A largely helical protein surface poses an awkward chemical problem when its greasy and polar groups lie side by side. A binder has to cover the nonpolar side chains without stripping water from polar neighbours that it cannot hydrogen-bond. The site considered here, on a putative membrane protein from Acidobacteriaceae, mixes leucines, valines and a tryptophan with asparagines, histidines and acidic residues.

The target sequence, which may be one domain of the protein, is: MKSEKLGGRRAAVMAAALACGSLLQAAPQASEADQAFVAKVSQGGLYEVEAGKVAAMRATMPVVKNFGILESHDHTGVNSNLKRIATMTGVTIAPGLNAEFSERLAKLKAVPAAQFDDYYVGDMKQIHNKDEGLFKQEAQEGSEPYKQFAHQTAVLVNAHLGWLNTL

The starting design is a 66-residue minibinder: MLTRKQKKRLRKAFRLLLRVADEEGKDFSEVVKDGKPAAAVRELAEHDLPGFRRILRRYRRRRARR

Predicted starting complex, target first:
């Protein structure tokens, strides 16, 4: 019994203060792995939405147009969920494309019509293979809110990749 | 122009392929690598995007519960 300095009556005040301190720790903090994950997938996700919109307008094969439409829609939902989790865990997401992905989008927009469909499908295969790796790694290494999100998103990314590989 | 019956068959095939991937612990991309599975997925996605989207959404939700 070490509370004689504080007295029995003072111990109740200390207990109340500790209870308030517990409330301050209710919000989980993103790990370094979570933060690196967010930085990478948030940028790719913004690009995939914009690239999908371009393909919805410019692709000539109906199945490629449809991939662009679904891609833009699905990754909009993924990005929204990521933003919700990032807010919950104190991680800031940039609101727009960085220089790398702005240049990638400009290159996509500059592709001649005759080559657009093949270019877009190849570009989407490349980013979905990278995404699958990122989401699967976070599903293993991430904190609980990011781990569950990464598991669910890896399923979606793989379904997109399966479709892309039929093209 | 696919008939309503043809779309129904393609939807059933897509659901089955997703179930096979789930039950065998395989990625969907492994199940639809080429051949008739790949053709069925492509045909559904081309001719019935709303049906394709709805089936994928249900699959994702089911995987989320497990």
């Amino acid at each position: 019994m070490k509370s004689e300095k504080l007295g029995g009556r003072r111990a109740a005040v200390m207990a109340a203060a500790l209870a308030c301190g517990s409330l301050l720790q209710a919000a989980p903090q993103a790990s370094e792995a979570d933060q690196a994950f967010v930085a990478k997938v948030s940028q790719g996700g913004l690009y995939e939405v914009e690239a999908g919109k371009v393909a919805a307008m410019r692709a000539t094969m109906p199945v490629v147009k449809n991939f662009g439409i679904l891609e833009s829609h699905d990754h909009t939902g993924v990005n929204s969920n990521l933003k919700r989790i990032a807010t919950m865990t104190g991680v800031t997401i940039a609101p727009g494309l960085n220089a790398e992905f702005s240049e990638r989008l400009a290159k996509l927009k500059a592709v001649p019509a005759a080559q657009f469909d093949d270019y877009y499908v190849g570009d989407m295969k490349q980013i979905h293979n990278k995404d699958e790796g990122l989401f699967k790694q976070e599903a293993q290494e991430g904190s609980e809110p990011y781990k569950q999100f990464a598991h669910q998103t890896a399923v979606l990314v793989n379904a997109h990749l399966g479709w892309l590989n039929t093209l | 122009m696919l008939t309503r019956k043809q779309k129904k068959r393609l939807r059933k095939a897509f659901r089955l392929l997703l179930r096979v991937a789930d039950e065998e612990g395989k990625d969907f991309s492994e199940v639809v690598k080429d051949g008739k599975p790949a053709a069925a997925v492509r045909e559904l996605a081309e001719h019935d995007l709303p049906g394709f989207r709805r089936i994928l959404r249900r699959y994702r939700r089911r995987r989320a519960r497990r």

Nothing here has been assayed, and all structures and effects on binding are a model's predictions. The binder meets the target through its second, third and fourth helices and the loop leading into the second. Each trial mutates the baseline, meaning the best design so far, and only an improved variant replaces it.

Trial 1 combines Glu46Thr, Leu49Gln and Arg63Phe, and predicted recognition of the target is far poorer than in the baseline. Beforehand, binder Glu46 rests on target Pro62 and Val63 and makes a backbone hydrogen bond to Asn66. Binder Leu49 lies against target Asn66, Ile69, Leu70 and Trp163, and binder Arg63 against target Val155. The variant cannot be placed reliably, so no single mutation can be blamed.

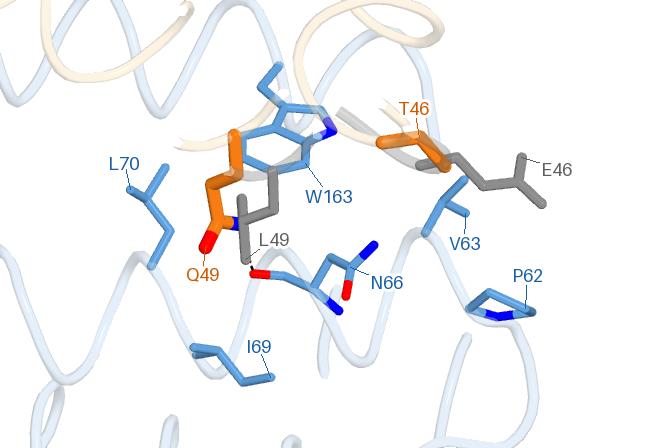
Leu49Gln and Glu46Thr near target Pro62, Val63, Asn66 and Trp163, with old side chains gray, new ones orange and target residues blue. Only one of the repeated predictions is pictured each time, with dashes for its possible hydrogen bonds; only those that persist from model to model count as bonds in the text.

When trial 2 introduces Tyr59Phe into the fourth helix, modelled binding is greatly weakened. Either ring packs against target Val155, and the only chemical difference is a hydroxyl. Elsewhere, binder Arg42 leaves target Leu167 while binder Ser29 reaches target Leu161. These small shifts do not explain so large a loss.

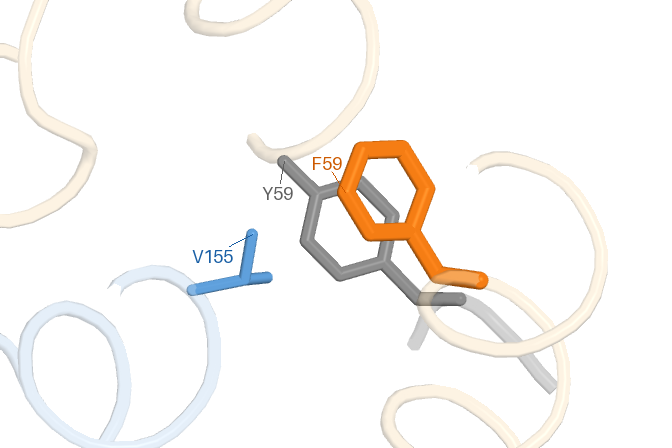
Tyr59Phe beside target Val155.

Trial 3 tries Leu49Arg, Arg53Leu and Ala64Ser, and binding drops steeply, according to the model. Besides Leu49, this replaces binder Arg53, which lies on target Leu70 and His73, and binder Ala64, which touches target Gln152 and has a backbone hydrogen bond to Gln148. No dependable pose emerges. A charge at position 49 may sit poorly on a mostly nonpolar patch, but its effect is not isolated.

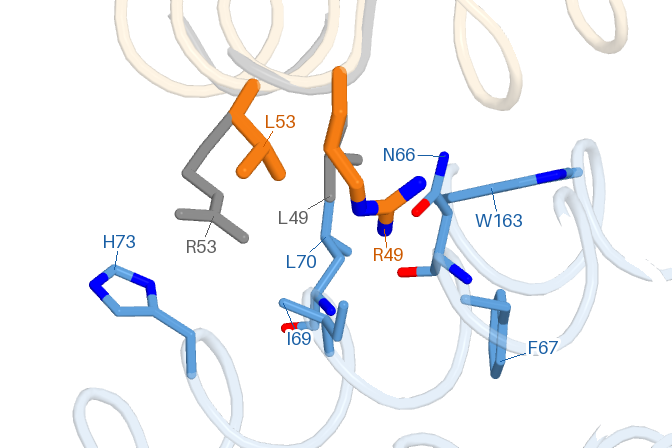
Leu49Arg and Arg53Leu, laid onto the earlier pose, near target Asn66, Leu70, His73 and Trp163.

The mutations in trial 4 are Val32Gly and Arg53Met, and the prediction is improved binding relative to the baseline. Binder Val32 sat against target Gly162, whereas the glycine only grazes target Thr166. Binder Met53 keeps target Leu70 but lets go of His73.

Nearby, binder Phe28 gains target Trp163, and binder Ser29 gains target Leu161 and a backbone hydrogen bond to Asn165. In exchange, binder Glu46 loses its hydrogen bond and binder Leu49 leaves target Ile69 and Leu70. Removing the valine may let the second helix settle closer, although the methionine could also contribute. Both mutations enter the baseline.

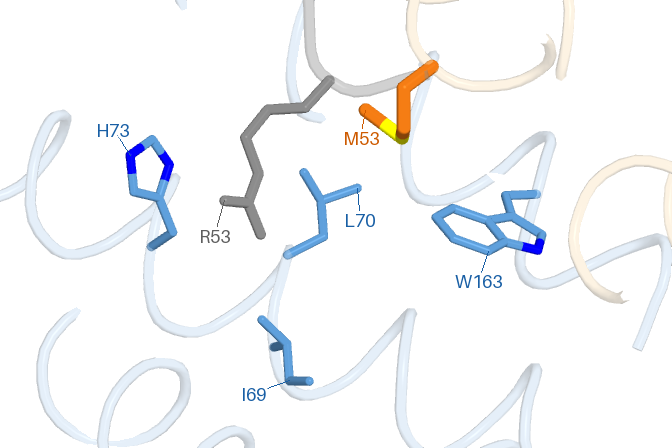
Arg53Met with target Ile69, Leu70, His73 and Trp163.

In trial 5, the computed effect of Glu24Ser is to weaken binding severely. Neither residue at this first-helix position keeps in touch with the target, so the contacts offer no explanation. Serine favors helices less than glutamate does, which might unsettle the binder's own fold.

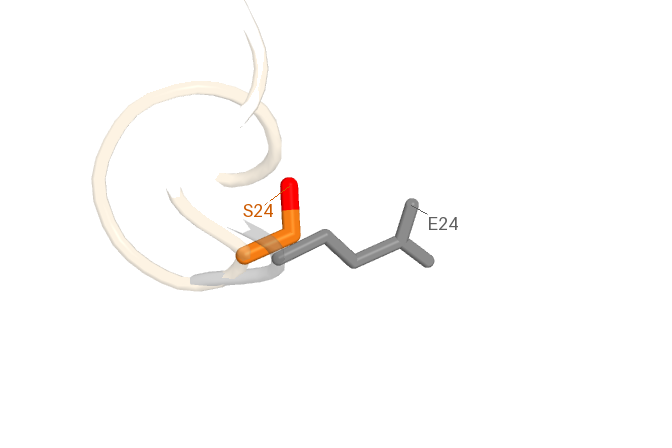
Glu24Ser, with no target residue near enough to draw.

The trial 6 variant, with Glu43Leu, Glu46Lys and Leu49Pro, is predicted to perform far worse than the baseline. Binder Glu43 has no lasting contact to lose, while Glu46 and Leu49 rest on target Pro62 and Asn66, respectively. The model finds no convincing arrangement for the variant, leaving the removal of one charge, the reversal of another and the new proline entangled.

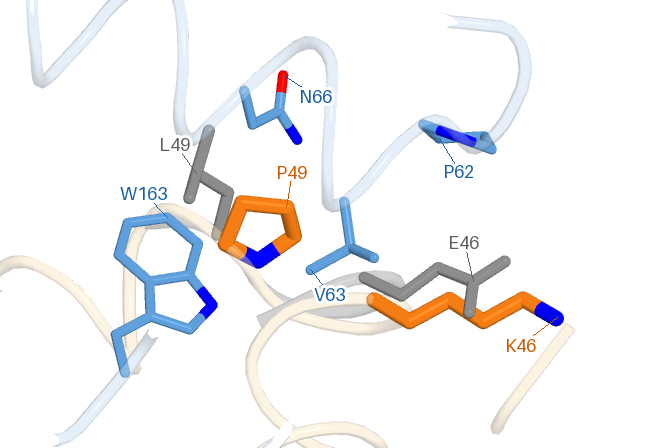
Leu49Pro and Glu46Lys, laid onto the earlier pose, near target Pro62, Val63, Asn66 and Trp163.

In the Phe28Leu and Ala45Val variant of trial 7, computed recognition is much poorer than in the baseline. Binder Phe28 covers target Ala159, Gly162 and Trp163 and makes a backbone hydrogen bond to Asn158. Binder Ala45 meets the same tryptophan from the third helix. The variant has no reliable pose, perhaps because leucine lacks the flat ring, because valine crowds the tryptophan, or both.

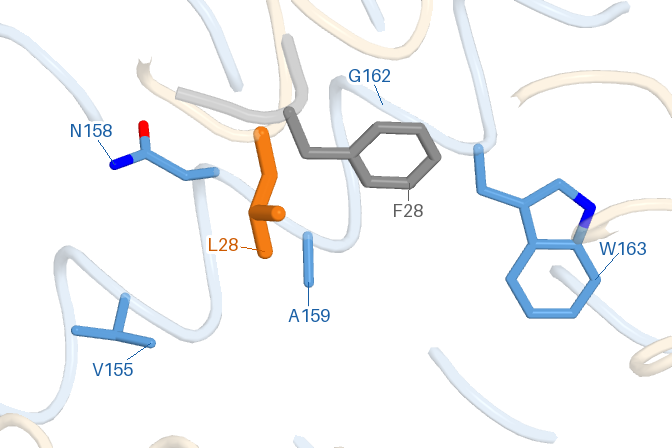
Phe28Leu with target Asn158, Ala159, Gly162 and Trp163.

When Ser29Ile, Arg42Ile and Phe52Trp are introduced in trial 8, predicted binding is greatly weakened. Binder Ser29 hydrogen-bonds to target Asn158, binder Arg42 to the backbone of target Thr166, and binder Phe52 leans on target Trp163. Isoleucine side chains cannot supply those bonds, and tryptophan needs more room than phenylalanine. Any of these changes could explain why the variant's placement is uncertain.

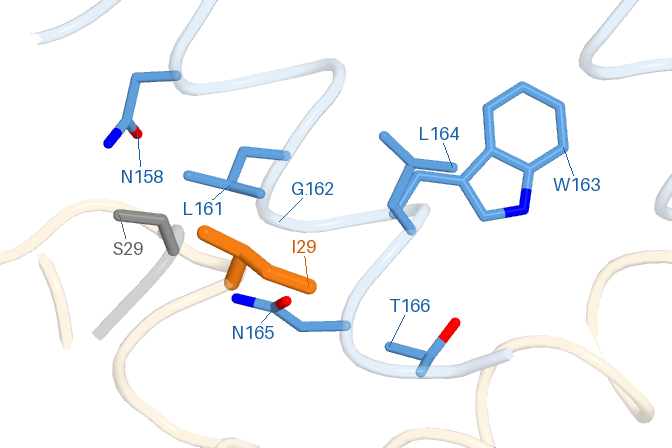
Ser29Ile, laid onto the earlier pose, near target Asn158, Leu161, Gly162 and Asn165.

Trial 9 tries Phe28His alone, and binding falls sharply in the model. No trustworthy pose remains, and here the loss can be traced to one position. Histidine keeps a flat ring but is smaller and more polar. Target Ala159 and Gly162 offer its nitrogens no side-chain partner, so the shallow patch beside target Trp163 probably prefers a hydrocarbon ring.

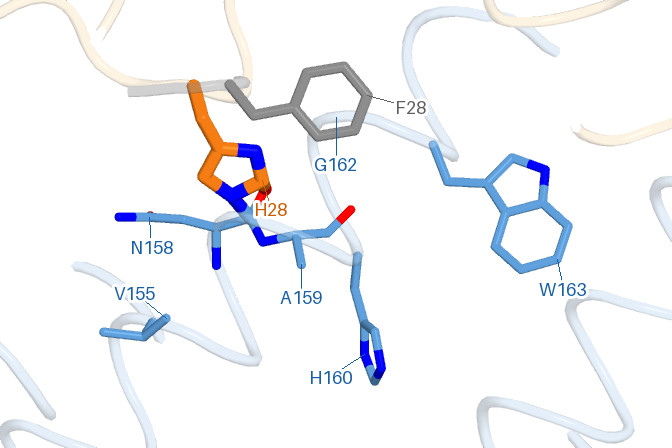
Phe28His with target Asn158, Ala159, Gly162 and Trp163.

For trial 10 the mutations are Ala38Gln and Leu56Met, and the prediction is much weaker binding. Binder Ala38 sits against target Thr166, which the longer glutamine only brushes. Methionine preserves the leucine's contact with target Ala159. Binder Leu49 gains target Trp163, but binder Phe28 loses it and binder Arg42 loses target Leu167, suggesting that the pair shifts how the helices are seated.

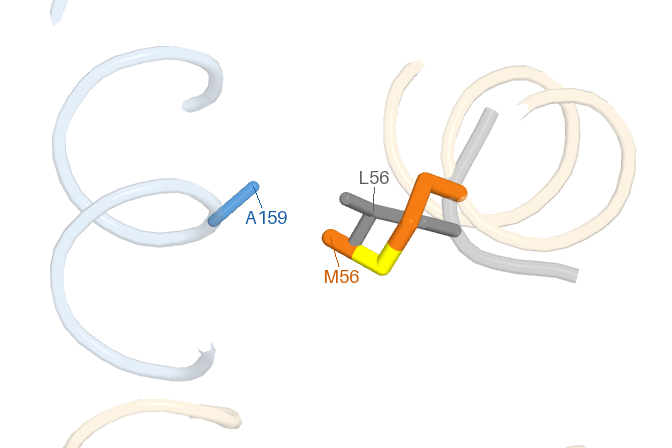
Leu56Met beside target Ala159.

In trial 11, the expected effect of Lys33Tyr with Ala45Val is to weaken binding greatly. Binder Lys33 only skims target Asn165 and Thr166, while binder Ala45 abuts target Trp163. The variant cannot be positioned with confidence. Valine at 45 has now appeared in two such variants, which hints at limited room, although it has a companion mutation in both.

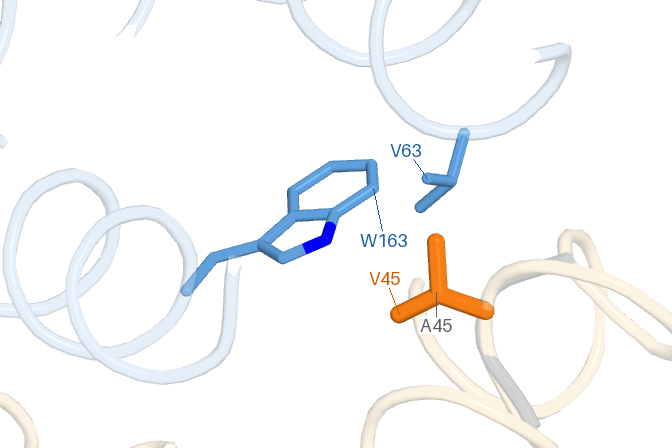
Ala45Val, laid onto the earlier pose, near target Val63 and Trp163.

The trial 12 variant, carrying Asp27Leu, Ser29Arg and Leu56Lys, performs far worse than the baseline in the model. Binder Asp27 lies near the like charge of target Glu132 but forms a salt bridge with target Lys136, and leucine removes both effects. Arginine replaces the small serine bonded to target Asn158, and lysine brings a charge toward target Ala159. Each is a plausible cost, and no credible pose is available to distinguish them.

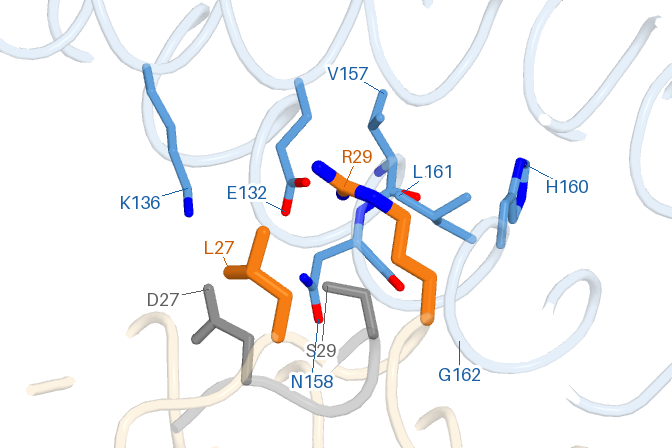
Ser29Arg and Asp27Leu, laid onto the earlier pose, near target Glu132, Lys136, Asn158 and Leu161.

In the Pro37Val variant of trial 13, predicted recognition is improved over the baseline. Neither side chain at this third-helix position holds a contact with the target. However, binder Leu49 and Met53 both gain target Trp163, while binder Asp27 loses its salt bridge to target Lys136. Releasing proline's backbone constraint may let the helices gather around the tryptophan. Val37 joins Gly32 and Met53 in the baseline.

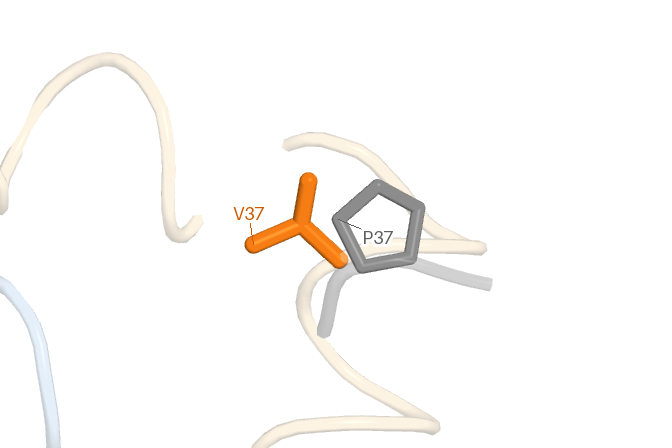
Pro37Val, with no target residue near enough to draw.

When trial 14 introduces Phe52Val, computed binding is greatly weakened. Valine still touches target Trp163, but binder Met53 loses that residue and binder Leu56 moves onto it from target Ala159. Binder Glu46 also picks up target Pro62. The phenyl ring seems to fill space that keeps its neighbours in position, so preserving a contact need not preserve the fit.

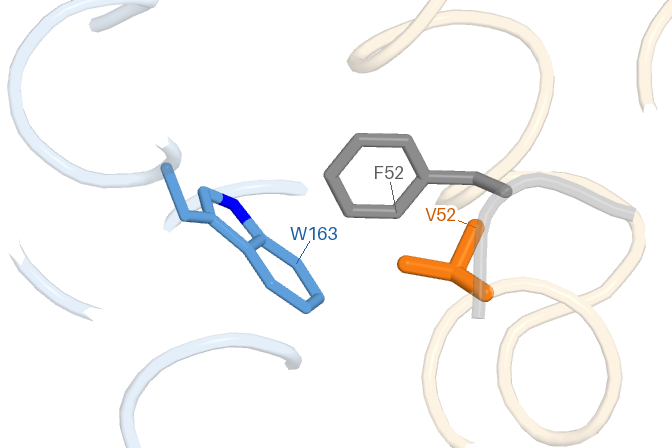
Phe52Val beside target Trp163.

Trial 15 tries Phe28Tyr with Ala64Pro, and modelled binding drops steeply. Tyrosine adds a hydroxyl to the ring covering target Ala159, Gly162 and Trp163. Proline may distort the end of the fourth helix, where binder Ala64 makes a backbone hydrogen bond to target His151. The variant has no well-defined pose, which fits a dislike of polarity at position 28 without isolating it.

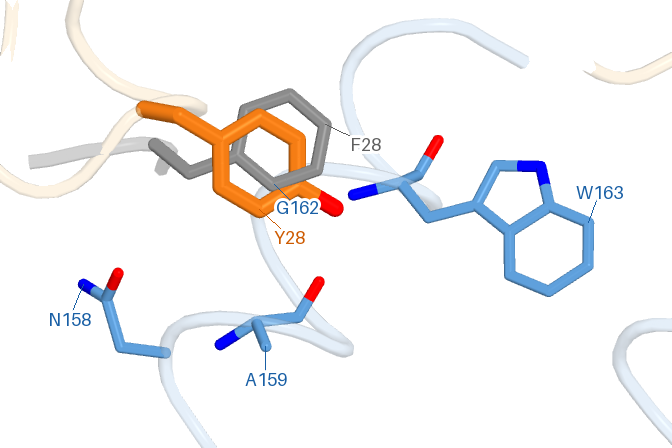
Phe28Tyr, laid onto the earlier pose, near target Asn158, Ala159, Gly162 and Trp163.

The mutations in trial 16 are Gly32His, Val41His and Arg66Ser, and the computed verdict is far weaker binding. Binder Gly32 lightly touches target Gly162, Asn165 and Thr166, binder Val41 rests on that threonine, and binder Arg66 just reaches target His151. No reliable complex results. The bulkier histidines may crowd a place where the two proteins approach closely.

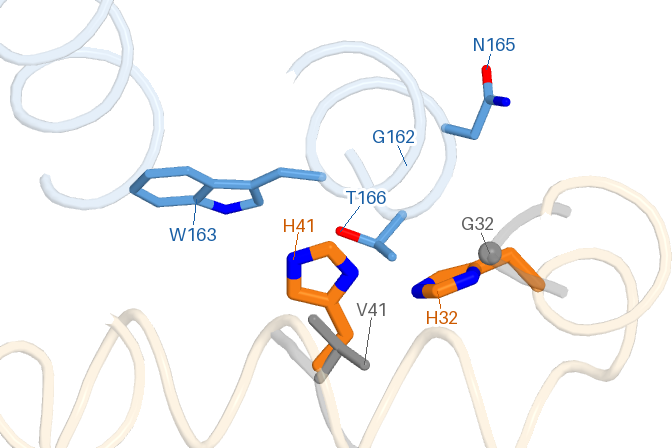
Val41His and Gly32His, laid onto the earlier pose, near target Gly162, Trp163, Asn165 and Thr166.

In trial 17, the predicted effect of Glu43Leu, Leu49Pro and Arg60Val is to strengthen binding. Binder Leu43, like the glutamate, makes no stable contact. Binder Pro49 only grazes target Asn66, where leucine met both Asn66 and Trp163. Binder Val60 keeps target Leu156 but gives up the arginine's contacts with Val155 and Ala159 and its salt bridge to Asp74. Meanwhile, binder Ser29 gains a backbone hydrogen bond to target Asn158, binder Tyr59 reaches target Ala159, and binder Met53 trades target Leu70 for Asn66.

All three mutations enter the baseline. Leu43 and Pro49 also appeared in trial 6, so they are evidently tolerable in a suitable setting. That variant had Lys46 and lacked Val37 and Val60, and any of these differences could matter.

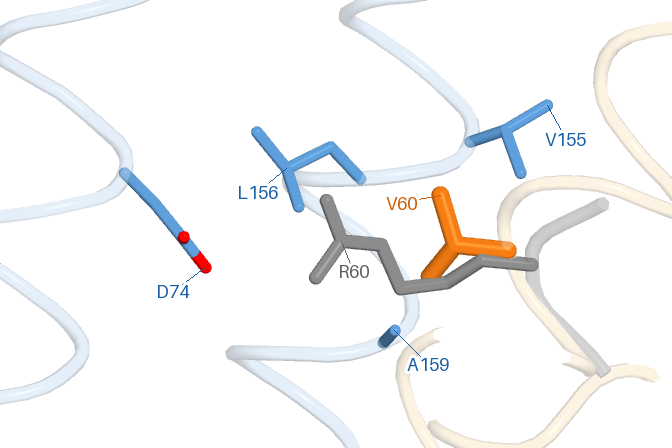
Arg60Val with target Asp74, Val155, Leu156 and Ala159.

The Val60Leu variant of trial 18 is predicted to perform far worse than the baseline. Leucine reaches target Val155 and Ala159 as well as Leu156. Binder Asp27 regains its salt bridge, and binder Arg42 and Pro49 settle on target Leu167 and Asn66, respectively. Yet binder Leu56 and Tyr59 both lose target Ala159, and binder Phe28 loses target Trp163. The longer side chain appears to win its contacts by displacing more valuable ones, and Val60 stays.

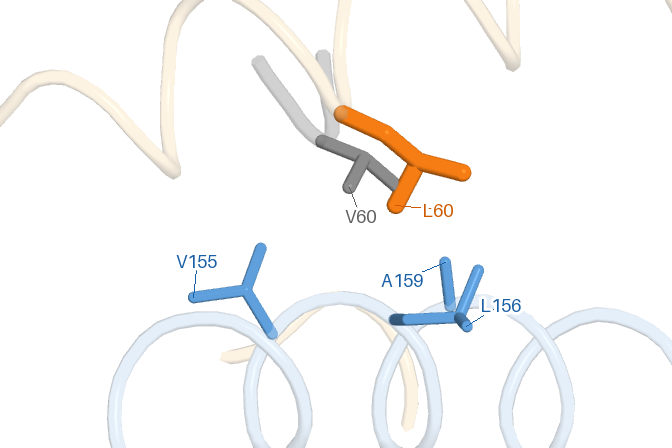
Val60Leu with target Val155, Leu156 and Ala159.

The best design overall is that of trial 17, which carries Val32Gly, Pro37Val, Glu43Leu, Leu49Pro, Arg53Met and Arg60Val. It is predicted to bind far better than the starting design, and its interface is modelled with confidence.

Its sequence is: MLTRKQKKRLRKAFRLLLRVADEEGKDFSEVGKDGKVAAAVRLLAEHDPPGFMRILRRYVRRRARR

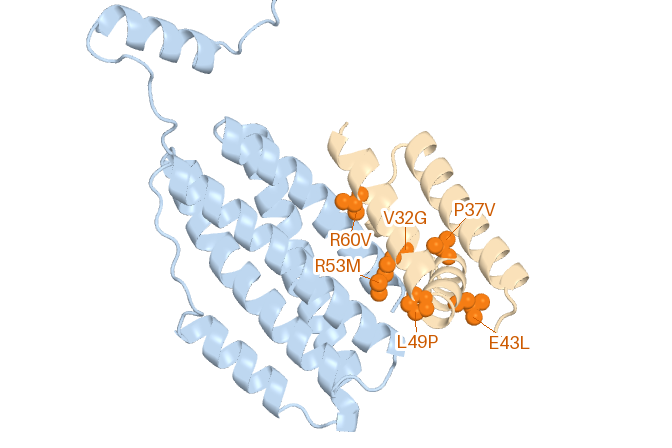
The whole final complex, with the target pale blue, the binder pale orange and the side chains that differ from the start as orange spheres.

For this target, the predictions favor a close nonpolar fit around its Ala159, Gly162 and Trp163. Single mutations support phenylalanine at binder positions 28 and 52, tyrosine at 59, and valine over leucine at 60, against target Leu156. Binder Ala45, Met53 and Leu56 complete this core, although they were changed only in combinations. At the polar rim, the favored design uses binder Asp27 and Ser29 to hydrogen-bond to target Asn158, the Ser29 backbone to reach target Asn165, and binder Arg42 to hold the backbone of target Thr166. Binder Arg57 pairs with target Asp74. Compact residues at binder positions 32, 38 and 41 appear to suit the approach to target Thr166, and valine is preferred to proline at 37 even without a direct contact.

The predictions argue against a polar ring at binder position 28, a small side chain at 52 and serine at 24, and more tentatively against extra bulk at 29, 32, 38, 41 or 45. They also suggest that an added contact or salt bridge is a poor bargain when it disturbs the packing on target Ala159 and Trp163.